Substitutions in an antibody Fv against a bacterial putative pterin-4-alpha-carbinolamine dehydratase

Target sequence: MHSLRNKRCLPCEGGVPKLSLEAAKAQIQHLSDGWQLNKDGTEIVGSFSFNDFHESMGFANAVAFVANTEGHHPVLSVAWASCEVRYWTHAIHGLSENDFICAAKIDALYEQYEAPPPVCAIA

Starting heavy chain (HC) and light chain (LC), each numbered sequentially: VH: EVQLVESGGGLVQPGGSLRLSCAASGFTFSEHIMNWVRQAPGKGLEWVSYIQVINDDTYYADSVKGRFTISRDNAKNSLYLQMNSLRAEDTAVYYCARKAKTHDSNGNLKIEWYWGQGTLVTVSS VL: DIVMTQSPLSLPVTPGEPASISCRSSQSLVDLDGDNRLDWYLQKPGQSPQLLIYLGSNRASGVPDRFSGSGSGTDFTLKISRVEAEDVGVYYCMQSYVDYTFGQGTRLEIK

The predicted pose of the binder on its target:
Amino acid sequence: MHSLRNKRCLPCEGGVPKLSLEAAKAQIQHLSDGWQLNKDGTEIVGSFSFNDFHESMGFANAVAFVANTEGHHPVLSVAWASCEVRYWTHAIHGLSENDFICAAKIDALYEQYEAPPPVCAIA
Amino acid sequence: EVQLVESGGGLVQPGGSLRLSCAASGFTFSEHIMNWVRQAPGKGLEWVSYIQVINDDTYYADSVKGRFTISRDNAKNSLYLQMNSLRAEDTAVYYCARKAKTHDSNGNLKIEWYWGQGTLVTVSS
Amino acid sequence: DIVMTQSPLSLPVTPGEPASISCRSSQSLVDLDGDNRLDWYLQKPGQSPQLLIYLGSNRASGVPDRFSGSGSGTDFTLKISRVEAEDVGVYYCMQSYVDYTFGQGTRLEIK
């Protein structure tokens, strides 16, 4: 069983299928509610909230790590208490499964941010 | 625990208006798409409307489009449905609803709906 | 739009006998993960709908093993191996492939 967050992005050069609007609508069901599809079905945008710019920038750097690992990069907009993550696949002028794979991994990052920190035991 | 409590239902004449409210607790309300679903007496469930997280974009079933307006107030953890130009066929129990997305022990994405208790709207002469 | 069609719409059953409810969609509900985005709900009298089966065949927590779901693509079946009095209510299939669409409901009654 392969949920989106456990998949790996495929190389983008001339090989990834462009998703139809219906397929993109189906894929976004696998993401947190903070992700929205544009009306043409050509990009997705996720909005994430934080307490200050320190946290927003920390999240943006974690997103960069995912993007570099997957070889598929978003546009990031970082504000004092928020980070907006915008994905599309440039080579096909639209959305591929890669956009949703990366979005799902970014959701997993935000889930860790929301989780209370573990109690640290002294050895 | 997730709680959704609807209110504002009642008896109204055709052509009248009502405003339904849903008070939410037990989750971060502002991060969730919120929905209205209705059920006419002795009939099945009908999706009515939902409101997005970003930009508060809204969507309506054709049967209510132009007459109903969904809105939210994140500061009050509240969802609303303004119902205008009511008709007899709008008579129903109206439920506030949201999705819960979890992964089961096999890693499958499970989508489960949480429902309020509903509020009855009766449109009658 | 995806149309969901249930049959039968009314299902009188003798206690202890099996019951079977059919749900058909106007298009395939298989997503890119290979999962059938089809769920079954039970609405008992005076209650809100509760999840029974998700992804075509998985029982939700606390659901008795006399309930089973099967099928794939466009044709799905909910079976109850031995109907009990507490099983009375309206059964809905619902697709979650694109947006959400409910079937018309199947009213299960004890004869």

All structures and binding effects described here come from computation, and none has been measured.

1. What happens when LC p.Asp99Tyr places an aromatic ring in CDR-L3? Result: The design is predicted to bind far worse than the starting one. LC Asp99 only grazes target Gln29, yet with tyrosine there the complex has no reliable modelled arrangement. So faint a contact does not explain so large a loss. The starting sequence remains the working design.

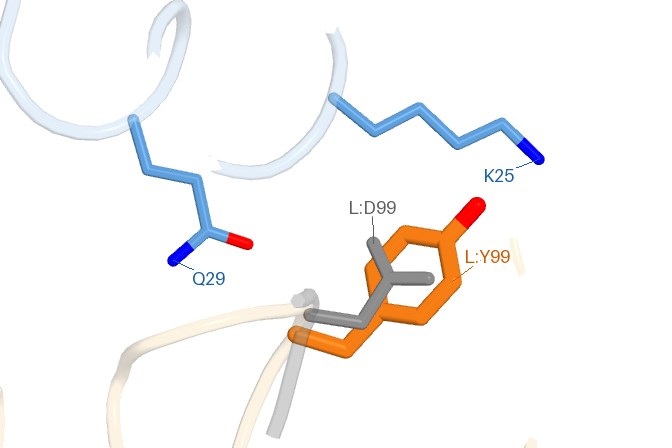
LC p.Asp99Tyr near target Lys25 and Gln29, with the old side chain in gray, the new one in orange and target residues in blue. Dashes in these pictures mark polar contacts in a single prediction; a bond that most other predictions lack is treated as absent in the text.

2. What comes of trimming an acidic CDR-L1 side chain with LC p.Asp35Ala? Result: The substitution is predicted to be tolerated, with binding about the same. The aspartate brushes target Met1, and the alanine brushes Met1 and His30. Elsewhere, LC Asp31 now packs against target His30 and LC Asp99 forms a salt bridge with target Lys25, without net benefit. The carboxylate seems dispensable in this setting, and the working design is unchanged.

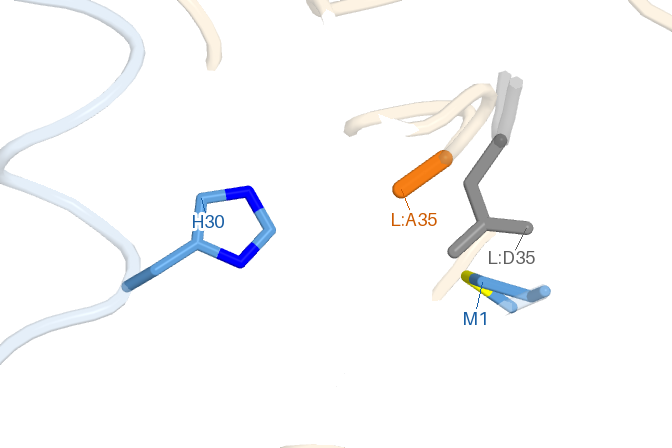
LC p.Asp35Ala with target Met1 and His30.

3. How does CDR-L1 respond to the polar replacement LC p.Leu32Gln? Result: It is predicted to be severely damaging. LC Leu32 rests against target Leu19 and Gln27, whereas the glutamine design cannot be placed on the target with confidence. Glutamine is similar in size, but its amide is costly to bury without hydrogen-bond partners, so this spot probably calls for a hydrophobic group. Leucine stays.

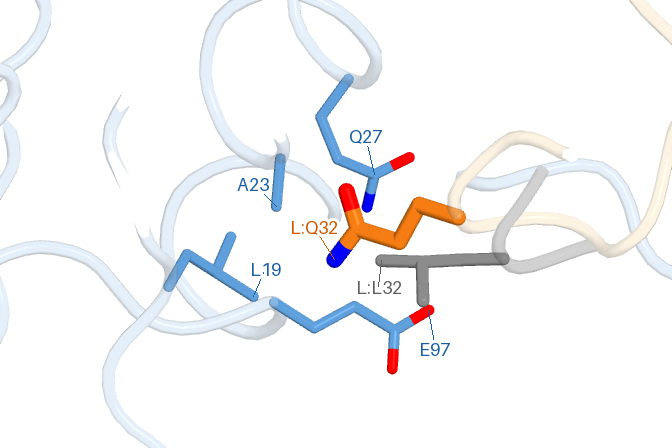
LC p.Leu32Gln laid onto the earlier design's pose, with target Leu19, Ala23, Gln27 and Glu97.

4. What does HC p.His103Lys do in CDR-H3? Result: It is predicted to diminish binding sharply. HC His103 lies against target Arg5, and with lysine no dependable binding geometry emerges. A largely neutral ring can sit beside an arginine, while a positive lysine would tend to be repelled, which is a plausible reason for the loss. Histidine is retained.

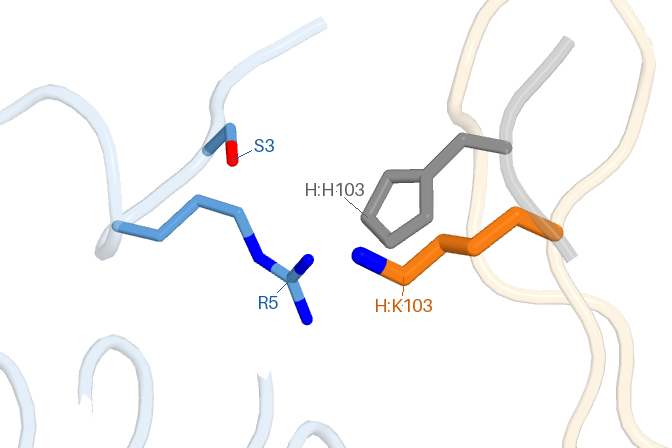
HC p.His103Lys with target Ser3 and Arg5.

5. What follows from reversing a charge in CDR-H1 with HC p.Glu31Lys? Result: The reversal is computed to be favorable. The glutamate hydrogen-bonds to and packs against target Tyr110, but it also sits close to the like charge of target Glu114. Lysine preserves both interactions with Tyr110 and forms a salt bridge with Glu114. Turning repulsion into attraction beside this helix is the likely source of the gain. This becomes the working design.

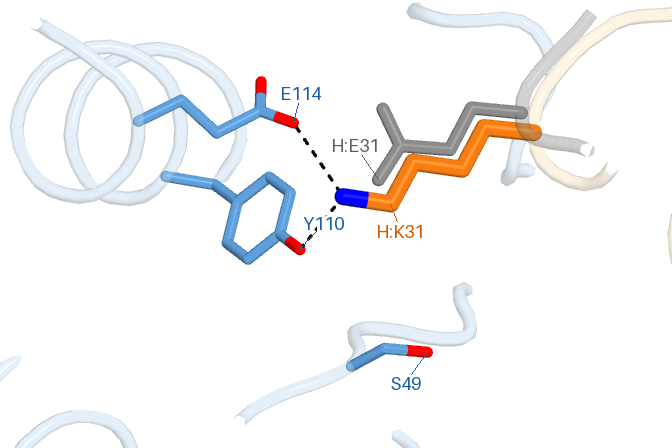
HC p.Glu31Lys with target Ser49, Tyr110 and Glu114.

6. How does exchanging an amide for a ring, LC p.Gln27His, play out in CDR-L1? Result: The design underperforms the working design in silico. LC Gln27 hydrogen-bonds to target Glu22, but histidine makes no lasting contact with the target. LC Arg37 also loses its hydrogen bond to target His30. Histidine can donate a hydrogen bond too, so the difficulty may be the reach and orientation of its stiffer side chain. The substitution is dropped.

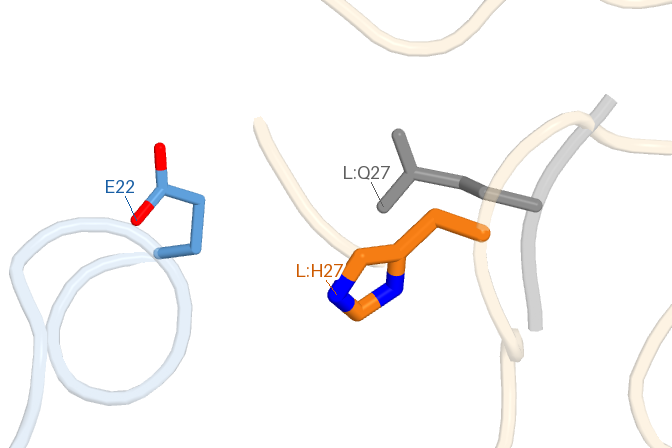
LC p.Gln27His with target Glu22.

7. What is the effect of a larger aromatic group in CDR-L3, LC p.Tyr97Trp? Result: It is computed to be unfavorable. Both rings pack against target Ala26, so the extra surface finds no new partner. Meanwhile, the hydrogen bond between LC Gln27 and target Glu22 disappears. The bulkier indole may disturb the fit of the light chain along this target helix. Tyrosine is kept.

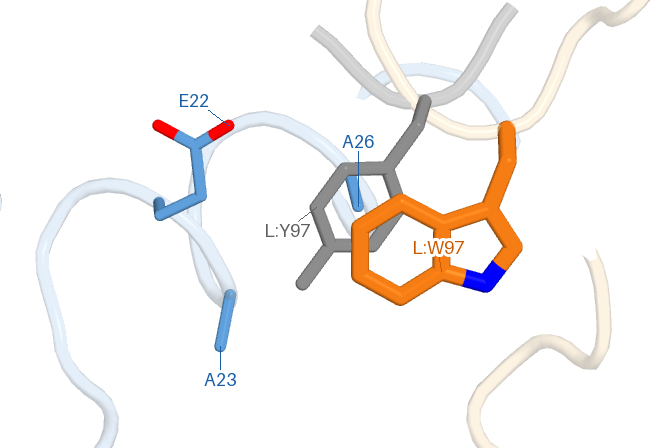
LC p.Tyr97Trp with target Glu22, Ala23 and Ala26.

8. What happens when HC p.Ile33Asn makes a CDR-H1 position polar? Result: The design is predicted to bind worse. Isoleucine packs against target Asp33 and hydrogen-bonds to it through the backbone. Asparagine does the same and adds a side-chain hydrogen bond. However, HC Ile54 in CDR-H2 loses its backbone hydrogen bond to target Gln36 and its packing against target Val45 and Ser47. The local gain appears to be outweighed by a poorer hold on the target's strands, and isoleucine remains.

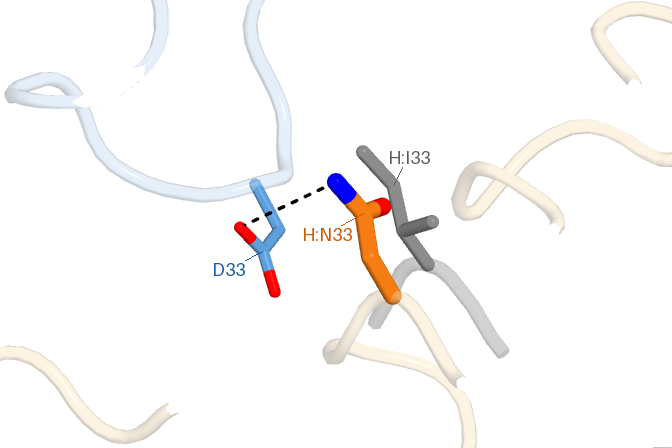
HC p.Ile33Asn with target Asp33.

9. How does HC p.Lys99His fare at the base of CDR-H3? Result: It is predicted to boost binding. The lysine hydrogen-bonds to target Gln29, whereas histidine merely skims target Asp33. HC Lys101 also loses its hydrogen bond to the backbone of target Gln29, while HC Tyr59 gains packing against target Lys39. These changes offer no clear explanation for the improvement. The design, carrying HC Lys31 and His99, becomes the working design.

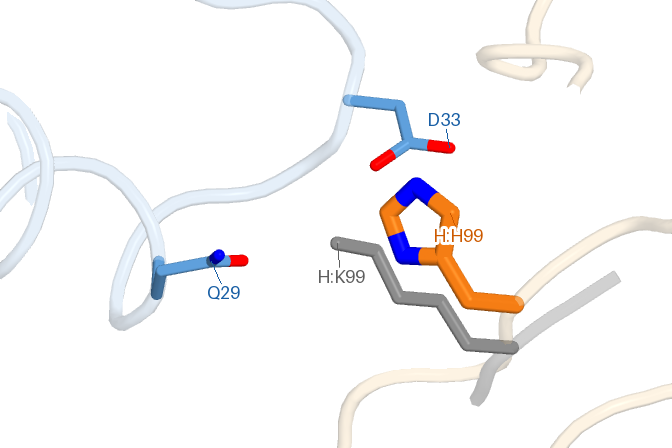
HC p.Lys99His with target Gln29 and Asp33.

10. What does lengthening an acidic CDR-L1 side chain, LC p.Asp33Glu, bring? Result: Predicted binding is essentially unchanged. Either acid forms a salt bridge with target Lys7 while lying near the negative charge of target Glu97. Glutamate adds a hydrogen bond to target Gln27, but the balance of attraction and repulsion persists, which may be why little shifts. The working design keeps aspartate.

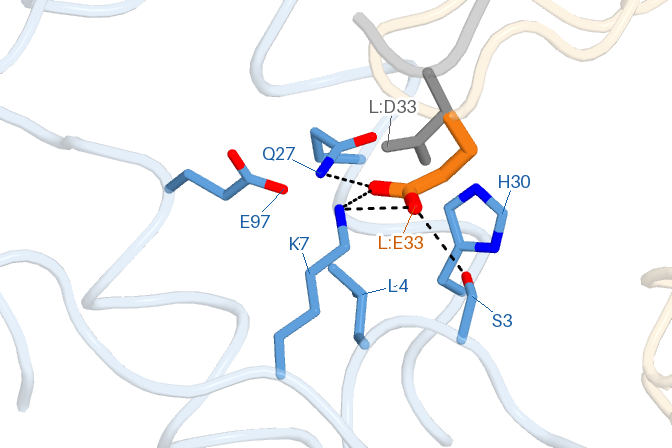
LC p.Asp33Glu with target Ser3, Leu4, Lys7, Gln27, His30 and Glu97.

11. What results from HC p.His99Lys + HC p.Gly107Asn + LC p.Arg37Trp, spanning CDR-H3 and CDR-L1? Result: The combination is predicted to be advantageous. The restored HC Lys99 again hydrogen-bonds to target Gln29. Where HC Gly107 only skirted target Met1, His2 and Ser3, asparagine makes a backbone hydrogen bond to Ser3, packs against Arg5 and hydrogen-bonds to Asn6. LC Arg37 packed on target Ala26 and hydrogen-bonded to its backbone and to target His30; tryptophan instead lays its broad ring against target Gln29 and His30. Elsewhere, hydrogen bonds form from HC His32 to target Asp33, from HC Lys101 to the target Gln29 backbone and from HC His103 to target Arg5. HC His103 lets go of target His30, and HC Tyr59 of target Lys39. A closer fit to the target's N-terminal segment and the helix around Gln29 may underlie the gain, though no single substitution can be credited. All three enter the working design.

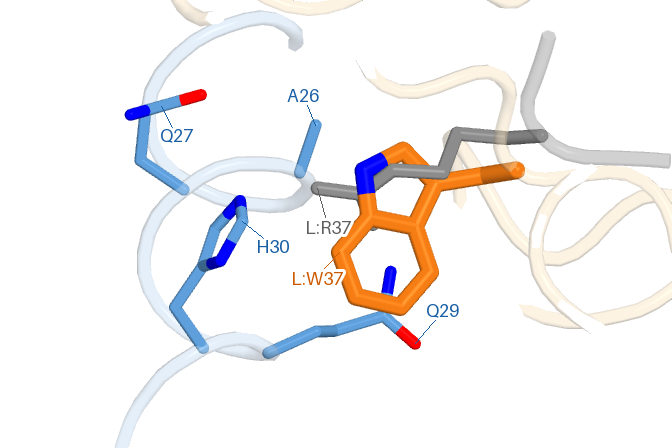
LC p.Arg37Trp with target Ala26, Gln27, Gln29 and His30.

12. How does a long, basic side chain behave in CDR-H3, as in HC p.Asn107Arg? Result: It is predicted to diminish binding. Arginine keeps the backbone hydrogen bond to target Ser3 but gives up the asparagine's packing on target Arg5 and hydrogen bond to target Asn6. LC Leu32 also loses a backbone hydrogen bond to target Gln27. A compact, neutral amide probably suits this basic stretch of the target better than another positive charge. Asparagine stays.

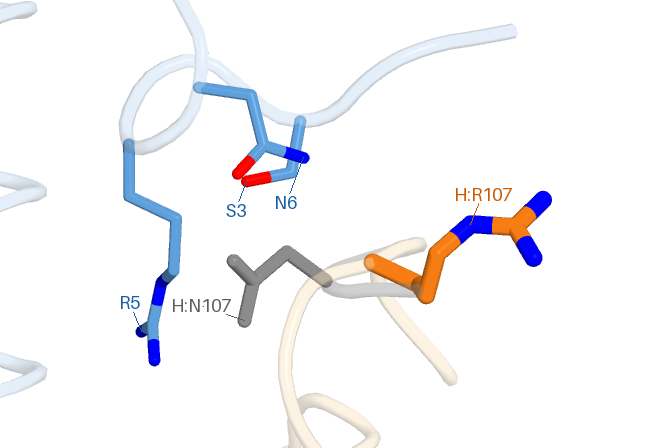
HC p.Asn107Arg with target Ser3, Arg5 and Asn6.

13. What do HC p.Gln52Glu + LC p.Asn58Ser + LC p.Asp99Tyr do across CDR-H2, CDR-L2 and CDR-L3? Result: Together they are computed to be about neutral. HC Glu52 packs against target Gln36 as the glutamine did. LC position 58 goes from a glancing contact with target Met1 to a hydrogen bond with target His2, and LC position 99 from grazing target Lys25 to hydrogen-bonding with it. Target His2 also gains a main-chain hydrogen bond with HC Leu109 and packing from LC Leu55. More contacts thus need not mean better predicted binding. The tyrosine that fared so poorly in design 1 is accommodated here, suggesting that its effect depends on the surrounding sequence. None of these substitutions is carried forward.

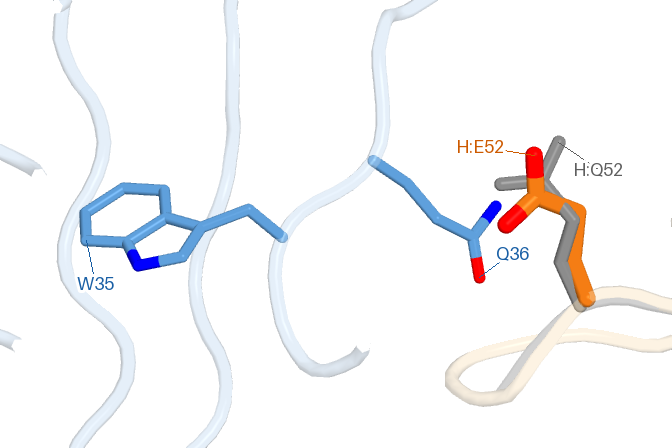
HC p.Gln52Glu with target Trp35 and Gln36.

14. What happens when LC p.Tyr97Gln replaces a CDR-L3 ring with an amide? Result: The design underperforms in silico. In the working design, tyrosine packs against target Glu22 and Ala26, while glutamine only brushes Glu22, Lys25, Ala26 and Gln29. LC Asp31 and Leu32 lose, respectively, their packing and backbone hydrogen bond with target Gln27, although HC Asp57 gains packing on target Gln36. Taken with the tryptophan result, this suggests that the helix face suits a ring of tyrosine's size. The working design stands.

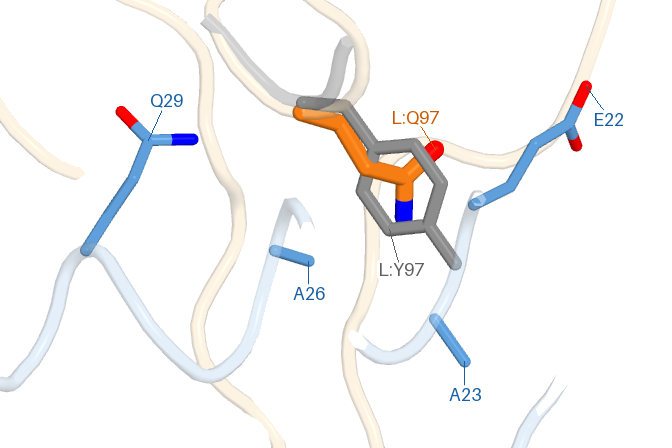
LC p.Tyr97Gln with target Glu22, Ala23, Ala26 and Gln29.

The best overall is design 11, which differs from the start by HC p.Glu31Lys + HC p.Gly107Asn + LC p.Arg37Trp. It is predicted to bind far better than the starting design, with a confidently modelled interface.

Final sequence: VH: EVQLVESGGGLVQPGGSLRLSCAASGFTFSKHIMNWVRQAPGKGLEWVSYIQVINDDTYYADSVKGRFTISRDNAKNSLYLQMNSLRAEDTAVYYCARKAKTHDSNNNLKIEWYWGQGTLVTVSS VL: DIVMTQSPLSLPVTPGEPASISCRSSQSLVDLDGDNWLDWYLQKPGQSPQLLIYLGSNRASGVPDRFSGSGSGTDFTLKISRVEAEDVGVYYCMQSYVDYTFGQGTRLEIK

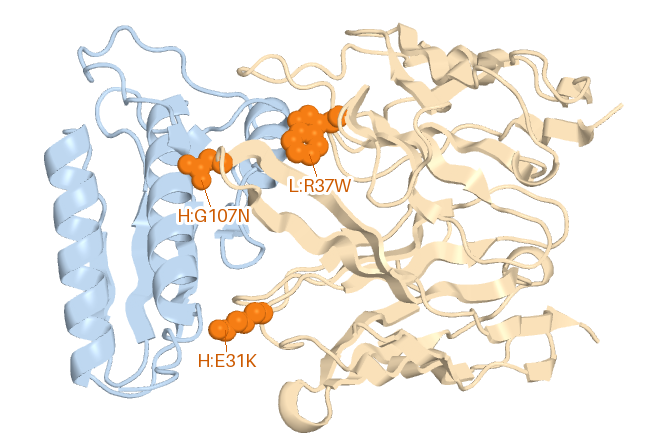
The whole final complex, with the target in pale blue, the binder in pale orange and side chains that differ from the start as orange spheres.

What does this target want from a binder? The predictions favor charges matched to their surroundings: lysine at HC 31, facing target Tyr110 and Glu114, and neutral polar residues near target Arg5, namely HC His103 and Asn107. Along the helix from target Glu22 to His30, they favor an amide at LC 27, a hydrophobic leucine at LC 32 and tyrosine at LC 97. Tryptophan at LC 37 also lies on this helix, though it is tested only in combination. HC Ile33 and Lys101 hold target Asp33, while HC Ile54 covers the strands at target Gln36, Val45 and Ser47. HC 99 has no settled preference, and LC 33 accepts either acid.

The predictions argue against an acid facing target Glu114, positive charges beside target Arg5, glutamine at LC 32, histidine at LC 27, and tryptophan or glutamine at LC 97. They also caution against gaining a hydrogen bond, as asparagine does at HC 33, at the expense of a neighboring loop's packing.